Side-chain changes in a minibinder against a bacterial SinR family protein

The target was a bacterial SinR family protein, possibly a single domain of it.

Target sequence: MTTYIVGYDLTRKDGHDYTNLIDALKGFPNWWHCLDSTWIIISNQTSVEIRDALMTHMHKDDRLLVAQHTGSAAWFGFNDNCSDWLRKNL

Starting binder sequence: YRFLRRLSRRDRRELRRLLRYFRRLERRYGATFTVFPRRNGVTANFWNRRGRFVAIFDYDPDRRGRRMYIADRDDDWPFNAAALEAALAQ

A model of the two together, with the target as the first chain:
């Protein structure tokens, strides 16, 4: 299981249904979403496989980054549930 | 919309009431929503005045369920108008 940070910019508010993107992100074995456009997910897939799976639910004008987390993290301003998850999994 | 023809009179009335409410939210918050048909209802994607994708509303007439996703929260909840408005106000 590898931990990834996933960020996106969604650009087509008038013409694209992003519900399937959200469903796909929640479909990972473990996920965190306490920022507007940033997720942390845990998966056995590679960053390329994750990018390819998510981009099928996105528009060509959107932006997506999938980056492996490698063990150093710090945070501020989250509630207890969000912070507890980060403590356990980062 | 072929799925609208399958809805009961009560469900059509309820959905029209919700859509009128959502249109008021666009005016009040400078927000945008877009409705997408589903096999068993509708989903709506919501964007705040800054162009950020902040919420999904699902209406399932078979279960008479109304569910929401709010971008900066870690759960799917029953429809909550105050939560939607707080998300749009950002």

Nothing was measured in the laboratory, and all structures and binding outcomes here are computed predictions.

Trial 1, F53Y+D72R, was predicted to bind worse than the starting design, which remained the reference, meaning the best design so far. The binder's loop residue Phe53 had rested against a hydrophobic patch formed by target Leu10, Tyr18 and Ile22, while its Asp72 lay near the like-charged target Asp36. Arginine might have relieved that repulsion, but tyrosine brought a hydroxyl to a greasy surface. The variant could not be placed reliably on the target, so the cause stayed uncertain.

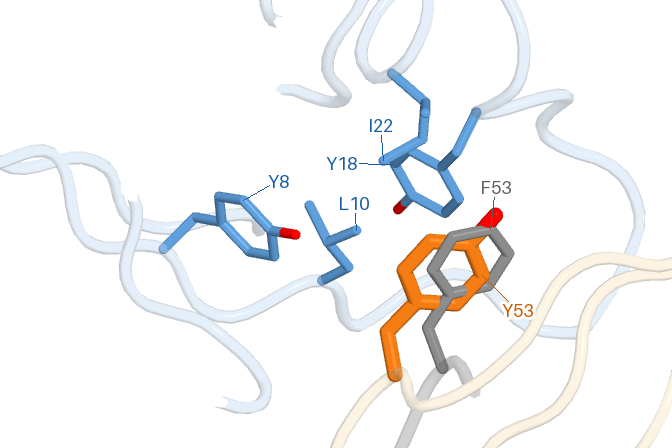
F53Y is shown with the old side chain in gray, the new one in orange, and target Tyr8, Leu10, Tyr18 and Ile22 in blue. In every panel, a dashed line is a polar contact in that particular model; a bond that most other predictions lack is treated as absent in the text.

In trial 2, the predicted effect of F36I+F53R+A71L was negative. In the reference, Phe36 on the binder's first strand lay against target His16 and Asp17, and the backbone of binder Ala71 hydrogen-bonded to target His33. No dependable binding position emerged for the variant. A charged arginine facing the hydrophobic patch was a plausible cause, though it could not be separated from the other changes.

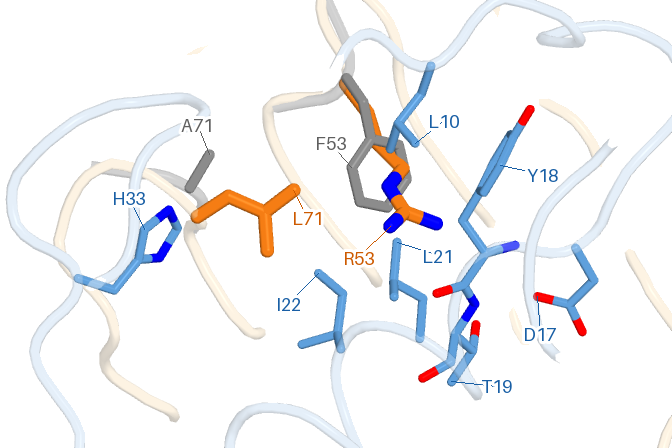
F53R+A71L is laid onto the earlier design's pose, near target Leu10, Tyr18, Ile22 and His33.

Trial 3, W47F, was computed to be about neutral and was not kept. On the binder's second strand, Trp47 had touched target Leu10, Arg12, Lys13 and Tyr18, whereas the smaller phenylalanine reached only Arg12 and Tyr18. Binder Thr34 lost its hydrogen bond to the target Lys13 backbone, and binder Thr32 gained one to Arg12. The smaller ring apparently sufficed.

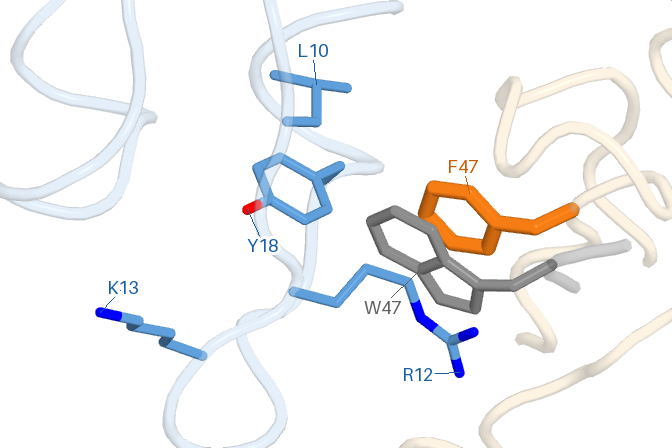
W47F is shown with target Leu10, Arg12, Lys13 and Tyr18.

Trial 4, N45Q, was predicted to bind better and became the reference. Asn45, also on the binder's second strand, had hydrogen-bonded to target Thr19 and the Tyr18 backbone. Glutamine kept those bonds, added one to target Asp17 and leaned against Tyr18. Its extra methylene probably let the same amide group reach further across this polar stretch, although neighboring contacts also shifted.

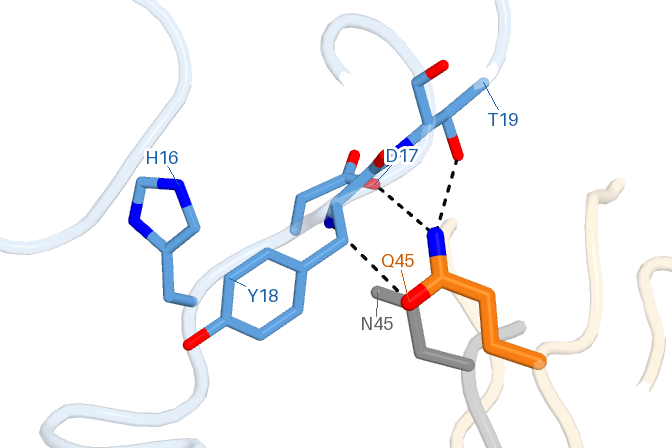
N45Q is shown with target His16, Asp17, Tyr18 and Thr19.

Trial 5, F53L+A71I, was computed to be favorable, and both changes were carried forward. In the reference, binder Phe53 touched only target Ile22, while leucine reached Leu10 as well. In another binder loop, Ala71 had only grazed target His33, but isoleucine lay along His33, Cys34, Leu35 and Asp36. Binder Asp72 also met target Cys82. A closer nonpolar fit at either changed position could have accounted for the gain.

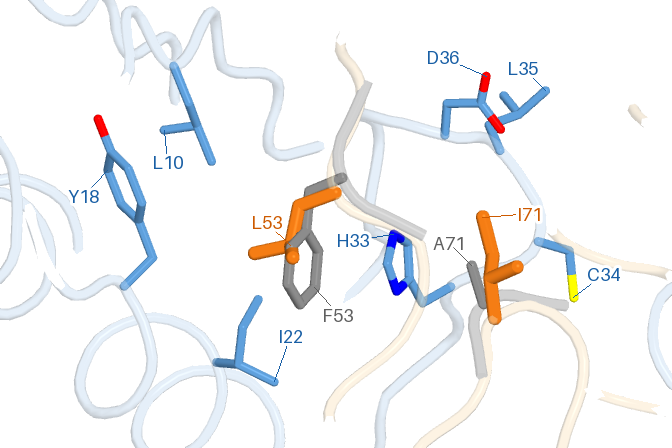
F53L+A71I is shown with target Leu10, Tyr18, Ile22 and His33 through Asp36.

Trial 6, G30D+W47F, had a negative predicted effect. Binder loop position 30 made no lasting target contact as either residue. Phe47 again gave up target Leu10, and binder Arg50 lost its salt bridge to target Asp36, which binder Val54 now touched. Since W47F alone had been neutral, replacing the flexible glycine may have strained its loop, but that earlier comparison used a different reference.

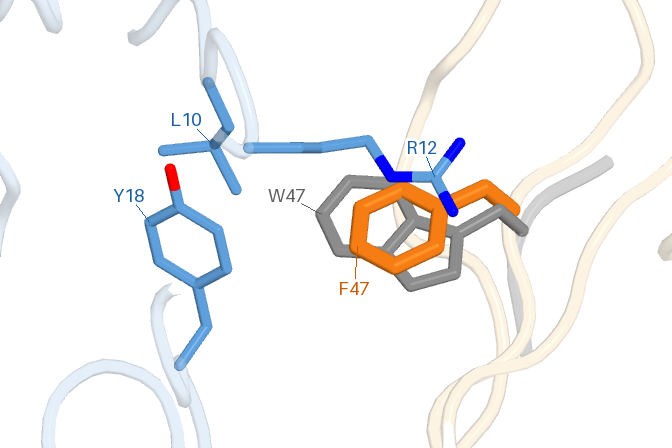
W47F is shown with target Leu10, Arg12 and Tyr18.

With R50K+Y69K, trial 7 was predicted to bind far worse. Tyr69, on the binder's fourth strand, had nestled among target Ile22, Lys26, Trp31 and His33 and hydrogen-bonded to His33, while binder Arg50 paired with target Asp36. The variant had no trustworthy placement. Lysine preserved the charge at position 50, so the likelier problem was at 69, where it removed a ring and put a positive charge near Lys26.

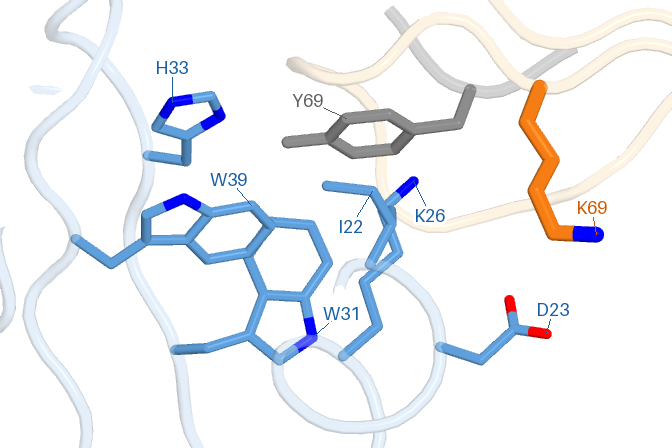
Y69K is shown with target Ile22, Asp23, Lys26, Trp31, His33 and Trp39.

The predicted effect of trial 8, T32E+W47F+I71P, was positive, making it the new reference. On the binder's first strand, Glu32 turned threonine's hydrogen bond with target Arg12 into a salt bridge. Phe47 kept target Arg12 and Tyr18 but lost Leu10, and Pro71 retained only target His33. Binder Asn48 and Arg50 released target Asp36, while binder Phe36 and Val54 gained contact with target Gly15 and Asp36, respectively. The new charge pair or a loop stiffened by proline may have outweighed the losses, but neither was tested alone.

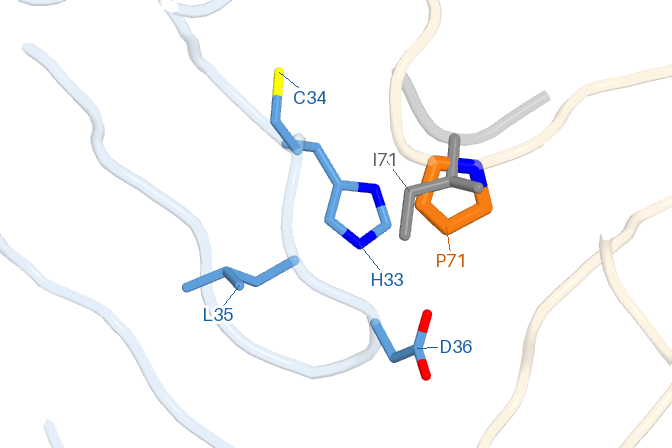
I71P is shown with target His33, Cys34, Leu35 and Asp36.

Trial 9, Y69F, was computed to be strongly unfavorable. The binder's phenylalanine still lay against target Ile22 and His33 and also met Trp31 and Trp39, but the hydrogen bond to His33 and the contact with Lys26 were gone. Only a hydroxyl had been removed, which suggested that its hydrogen bond helped anchor the ring and that hydrophobic contact could not replace it.

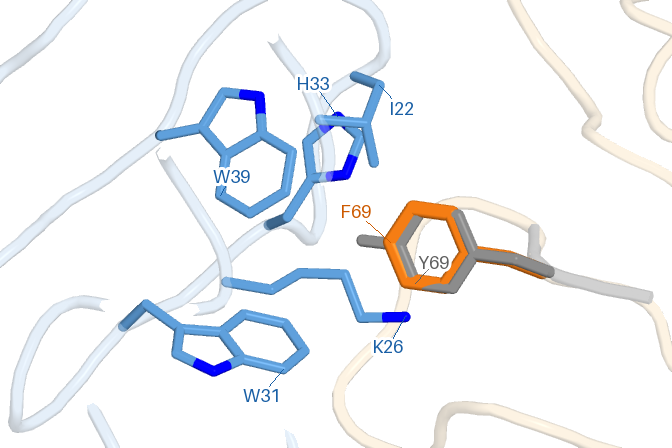
Y69F is shown with target Ile22, Lys26, Trp31, His33 and Trp39.

In trial 10, R38F+L53N had a large negative predicted effect. The binder's loop residue Arg38 had formed a salt bridge with target Asp17 and a hydrogen bond with Thr19, neither of which a phenylalanine side chain can make. Asparagine put a polar amide where binder Leu53 had covered target Leu10 and Ile22. Either mismatch could have mattered, and the modelled complex was too uncertain to show new contacts.

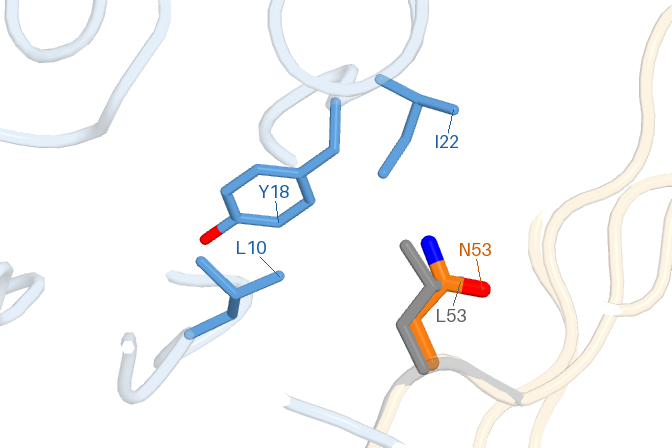
L53N is laid onto the earlier design's pose, beside target Leu10, Tyr18 and Ile22.

Trial 11, R38Y+Y69Q, was predicted to bind much worse. Tyrosine at binder position 38 lacked the charge to pair with target Asp17. Glutamine at 69 could in principle hydrogen-bond to target His33, but offered no ring to lie against Ile22 and Lys26. These explanations rested on the old contacts, because the variant found no convincing position on the target.

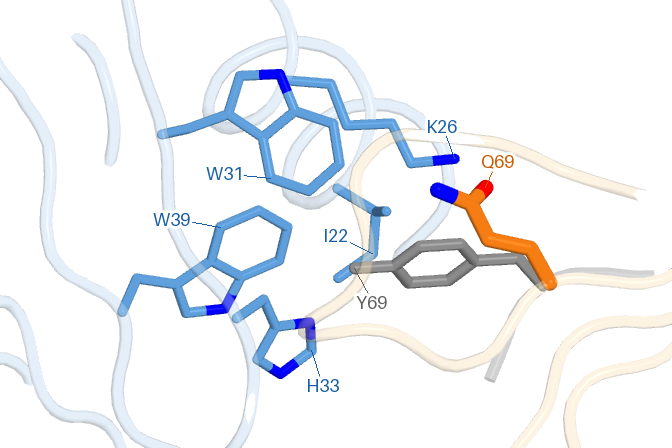
Y69Q is laid onto the earlier design's pose, among target Ile22, Lys26, Trp31, His33 and Trp39.

Trial 12, W77E+Q90R, was computed to be favorable and became the reference. At the binder's C-terminus, Gln90 had no persistent partner, whereas arginine formed a salt bridge with target Asp36. Binder loop position 77 had no stable target contact before or after, and binder Phe36 lost its contact with target Gly15. The salt bridge was the most visible explanation, though exchanging a bulky tryptophan for glutamate may have helped indirectly.

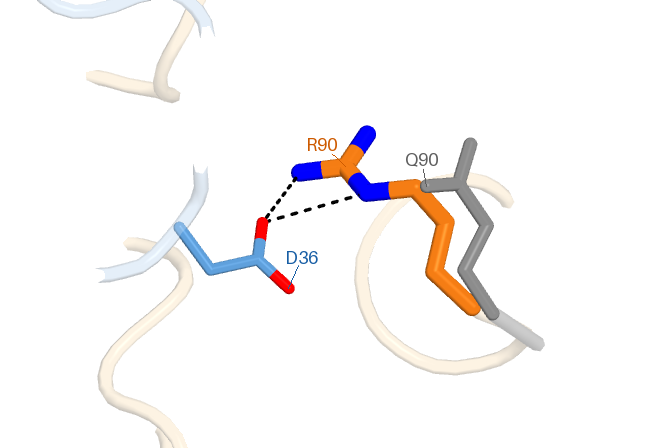
Q90R is shown with target Asp36.

For trial 13, Q45F+Y69R+R90Q, the predicted effect was strongly negative. The binder gave up the Gln45 amide that bonded to the target backbone at His16 and Tyr18, the Tyr69 ring and hydroxyl beside target His33, and the Arg90 charge facing target Asp36. With so much removed and no reliable complex to inspect, the loss could not be assigned to one change.

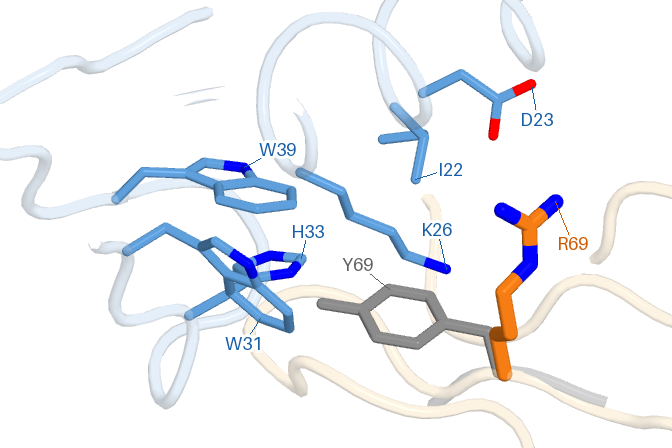
Y69R is laid onto the earlier design's pose, with target Ile22, Asp23, Lys26, Trp31, His33 and Trp39.

Trial 14, F47L+R52K, was predicted to bind worse. Leucine at binder position 47 still touched target Arg12 but no longer Tyr18, which both tryptophan and phenylalanine had reached. In the adjoining binder loop, Arg52 had formed a salt bridge with target Asp36, while lysine stayed against Asp36 but paired with target Asp9. Either the lost aromatic contact or the redirected charge may have been costly, despite new bonds from binder Gln45 to target Asp17 and Thr19.

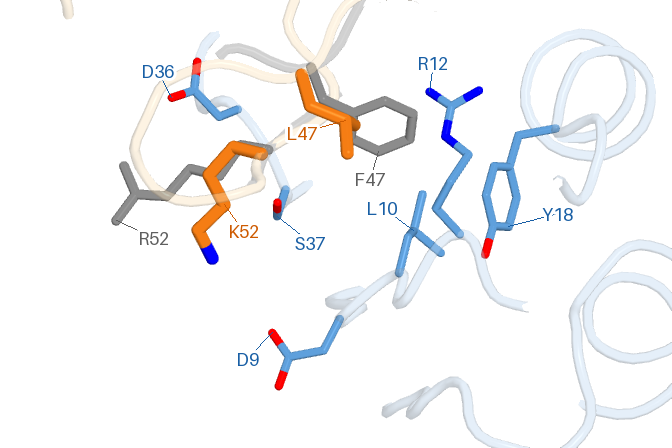
F47L+R52K is shown with target Asp9, Leu10, Arg12, Tyr18, Asp36 and Ser37.

In trial 15, G51F+L53R+D75E was computed to be highly unfavorable. Among these binder loop residues, Gly51 had brushed target Leu10 and Arg12, Leu53 had covered Leu10 and Ile22, and Asp75 had rested on target Trp31 and formed a salt bridge with Lys26. The variant's placement was unresolved. Arginine at 53 was again a suspect, as in trial 2, but crowding at 51 or the longer acid at 75 could have contributed.

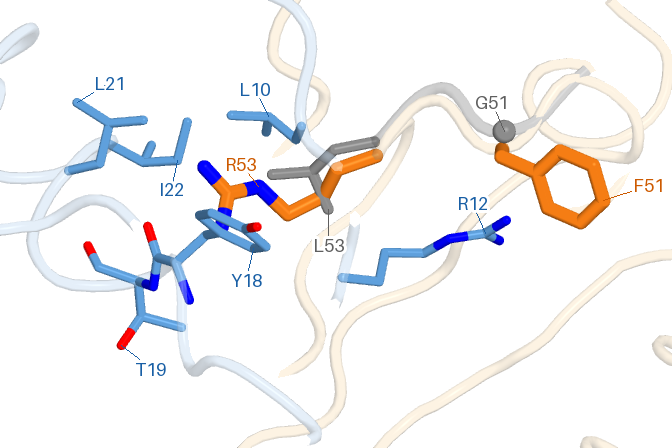
G51F+L53R is laid onto the earlier design's pose, near target Leu10, Arg12, Tyr18 and Ile22.

Trial 16, F36Y+F47Y+Y69R, was predicted to bind far worse. Binder Phe36 had lain against target Asp17, and Phe47 against target Arg12 and Tyr18. Both stayed aromatic, whereas position 69 traded its ring for a positive charge near target Lys26. That seemed the more disruptive change, although no credible complex was obtained to check it.

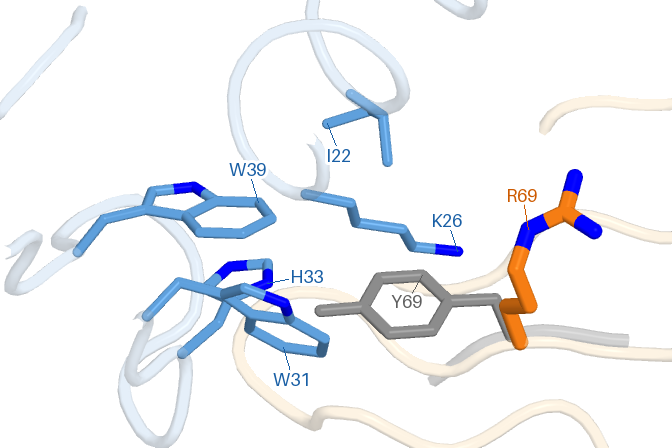
Y69R is laid onto the earlier design's pose, among target Ile22, Lys26, Trp31, His33 and Trp39.

Trial 17, L7F+Y69E+P71A, had a strongly negative predicted effect. Binder loop position 7 made no consistent target contact either way, and Ala71 touched target His33 as proline had. Binder Glu69 hydrogen-bonded to His33 and formed a salt bridge with target Lys26, but lost the ring's close fit against Ile22, Trp31 and His33. Read alongside Y69F, this suggested that the site wanted both ring and hydrogen bond, though the accompanying changes may have added to the loss.

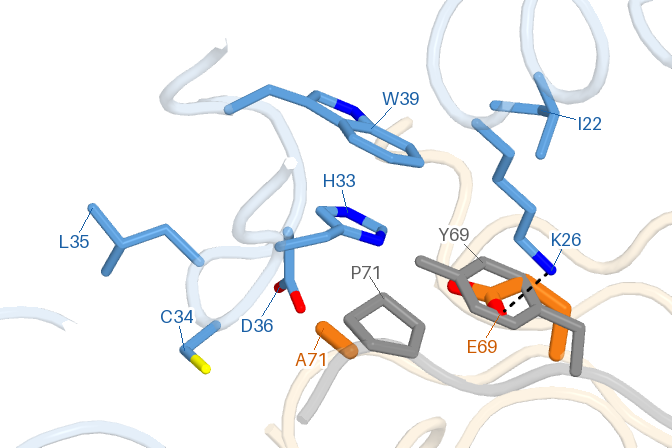
Y69E+P71A is shown with target Ile22, Lys26, His33 through Asp36, and Trp39.

Trial 18, P71Q, was computed to be unfavorable. Binder Pro71 had touched only target His33, while glutamine also reached target Asp36 and hydrogen-bonded to its side chain and backbone. Binder Asn48 and Arg50 regained their bonds to Asp36 too. However, binder Gln45, Ile56 and Asp72 lost interactions with target His16, Thr19 and Asn79, respectively. Proline's rigidity may have served the wider interface better than extra local bonds did.

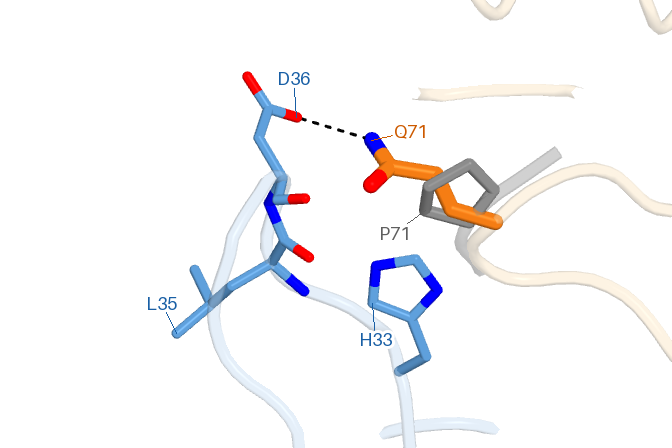
P71Q is shown with target His33, Leu35 and Asp36.

The best design overall came from trial 12 and was predicted to bind far better than the start. Relative to the starting sequence, it carried T32E+N45Q+W47F+F53L+A71P+W77E+Q90R.

Final binder sequence: YRFLRRLSRRDRRELRRLLRYFRRLERRYGAEFTVFPRRNGVTAQFFNRRGRLVAIFDYDPDRRGRRMYIPDRDDDEPFNAAALEAALAR

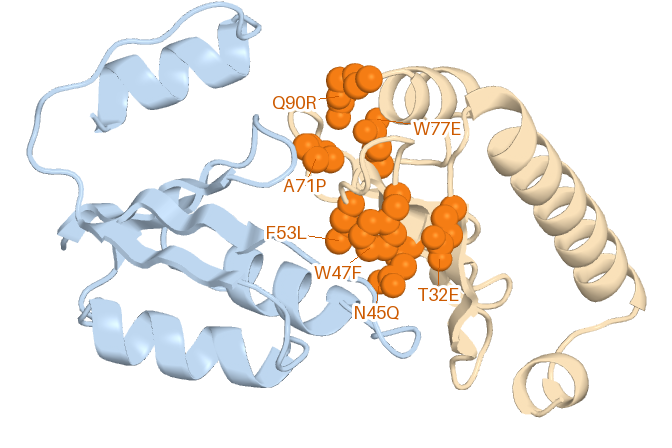
The whole final complex is shown with the target in pale blue, the binder in pale orange, and the side chains that differ from the start as orange spheres.

The predictions most clearly favored tyrosine at binder position 69, with its ring against target Ile22, Lys26, Trp31 and His33 and its hydroxyl bonded to His33. Every variant that replaced it was predicted to bind far worse. Single changes also supported glutamine over asparagine at binder position 45, facing the target backbone at His16 and Tyr18, and proline over glutamine at 71. With less certainty, the predictions favored phenylalanine or tryptophan at 47 against target Arg12 and Tyr18, and a nonpolar residue such as leucine at 53 against target Leu10 and Ile22.

Around these positions, the favored design matched the target's charges: binder Glu32 faced target Arg12, binder Arg38 faced Asp17, binder Asp75 faced Lys26, and binder Arg52 and Arg90 faced Asp36, although none of these pairs was tested alone. The predictions disfavored variants with polar or charged residues at 53 or aromatic residues in place of Arg38, always in combination with other changes. Nor did they reward extra hydrogen bonds to target Asp36 when these came at the cost of the binder's proline and contacts elsewhere.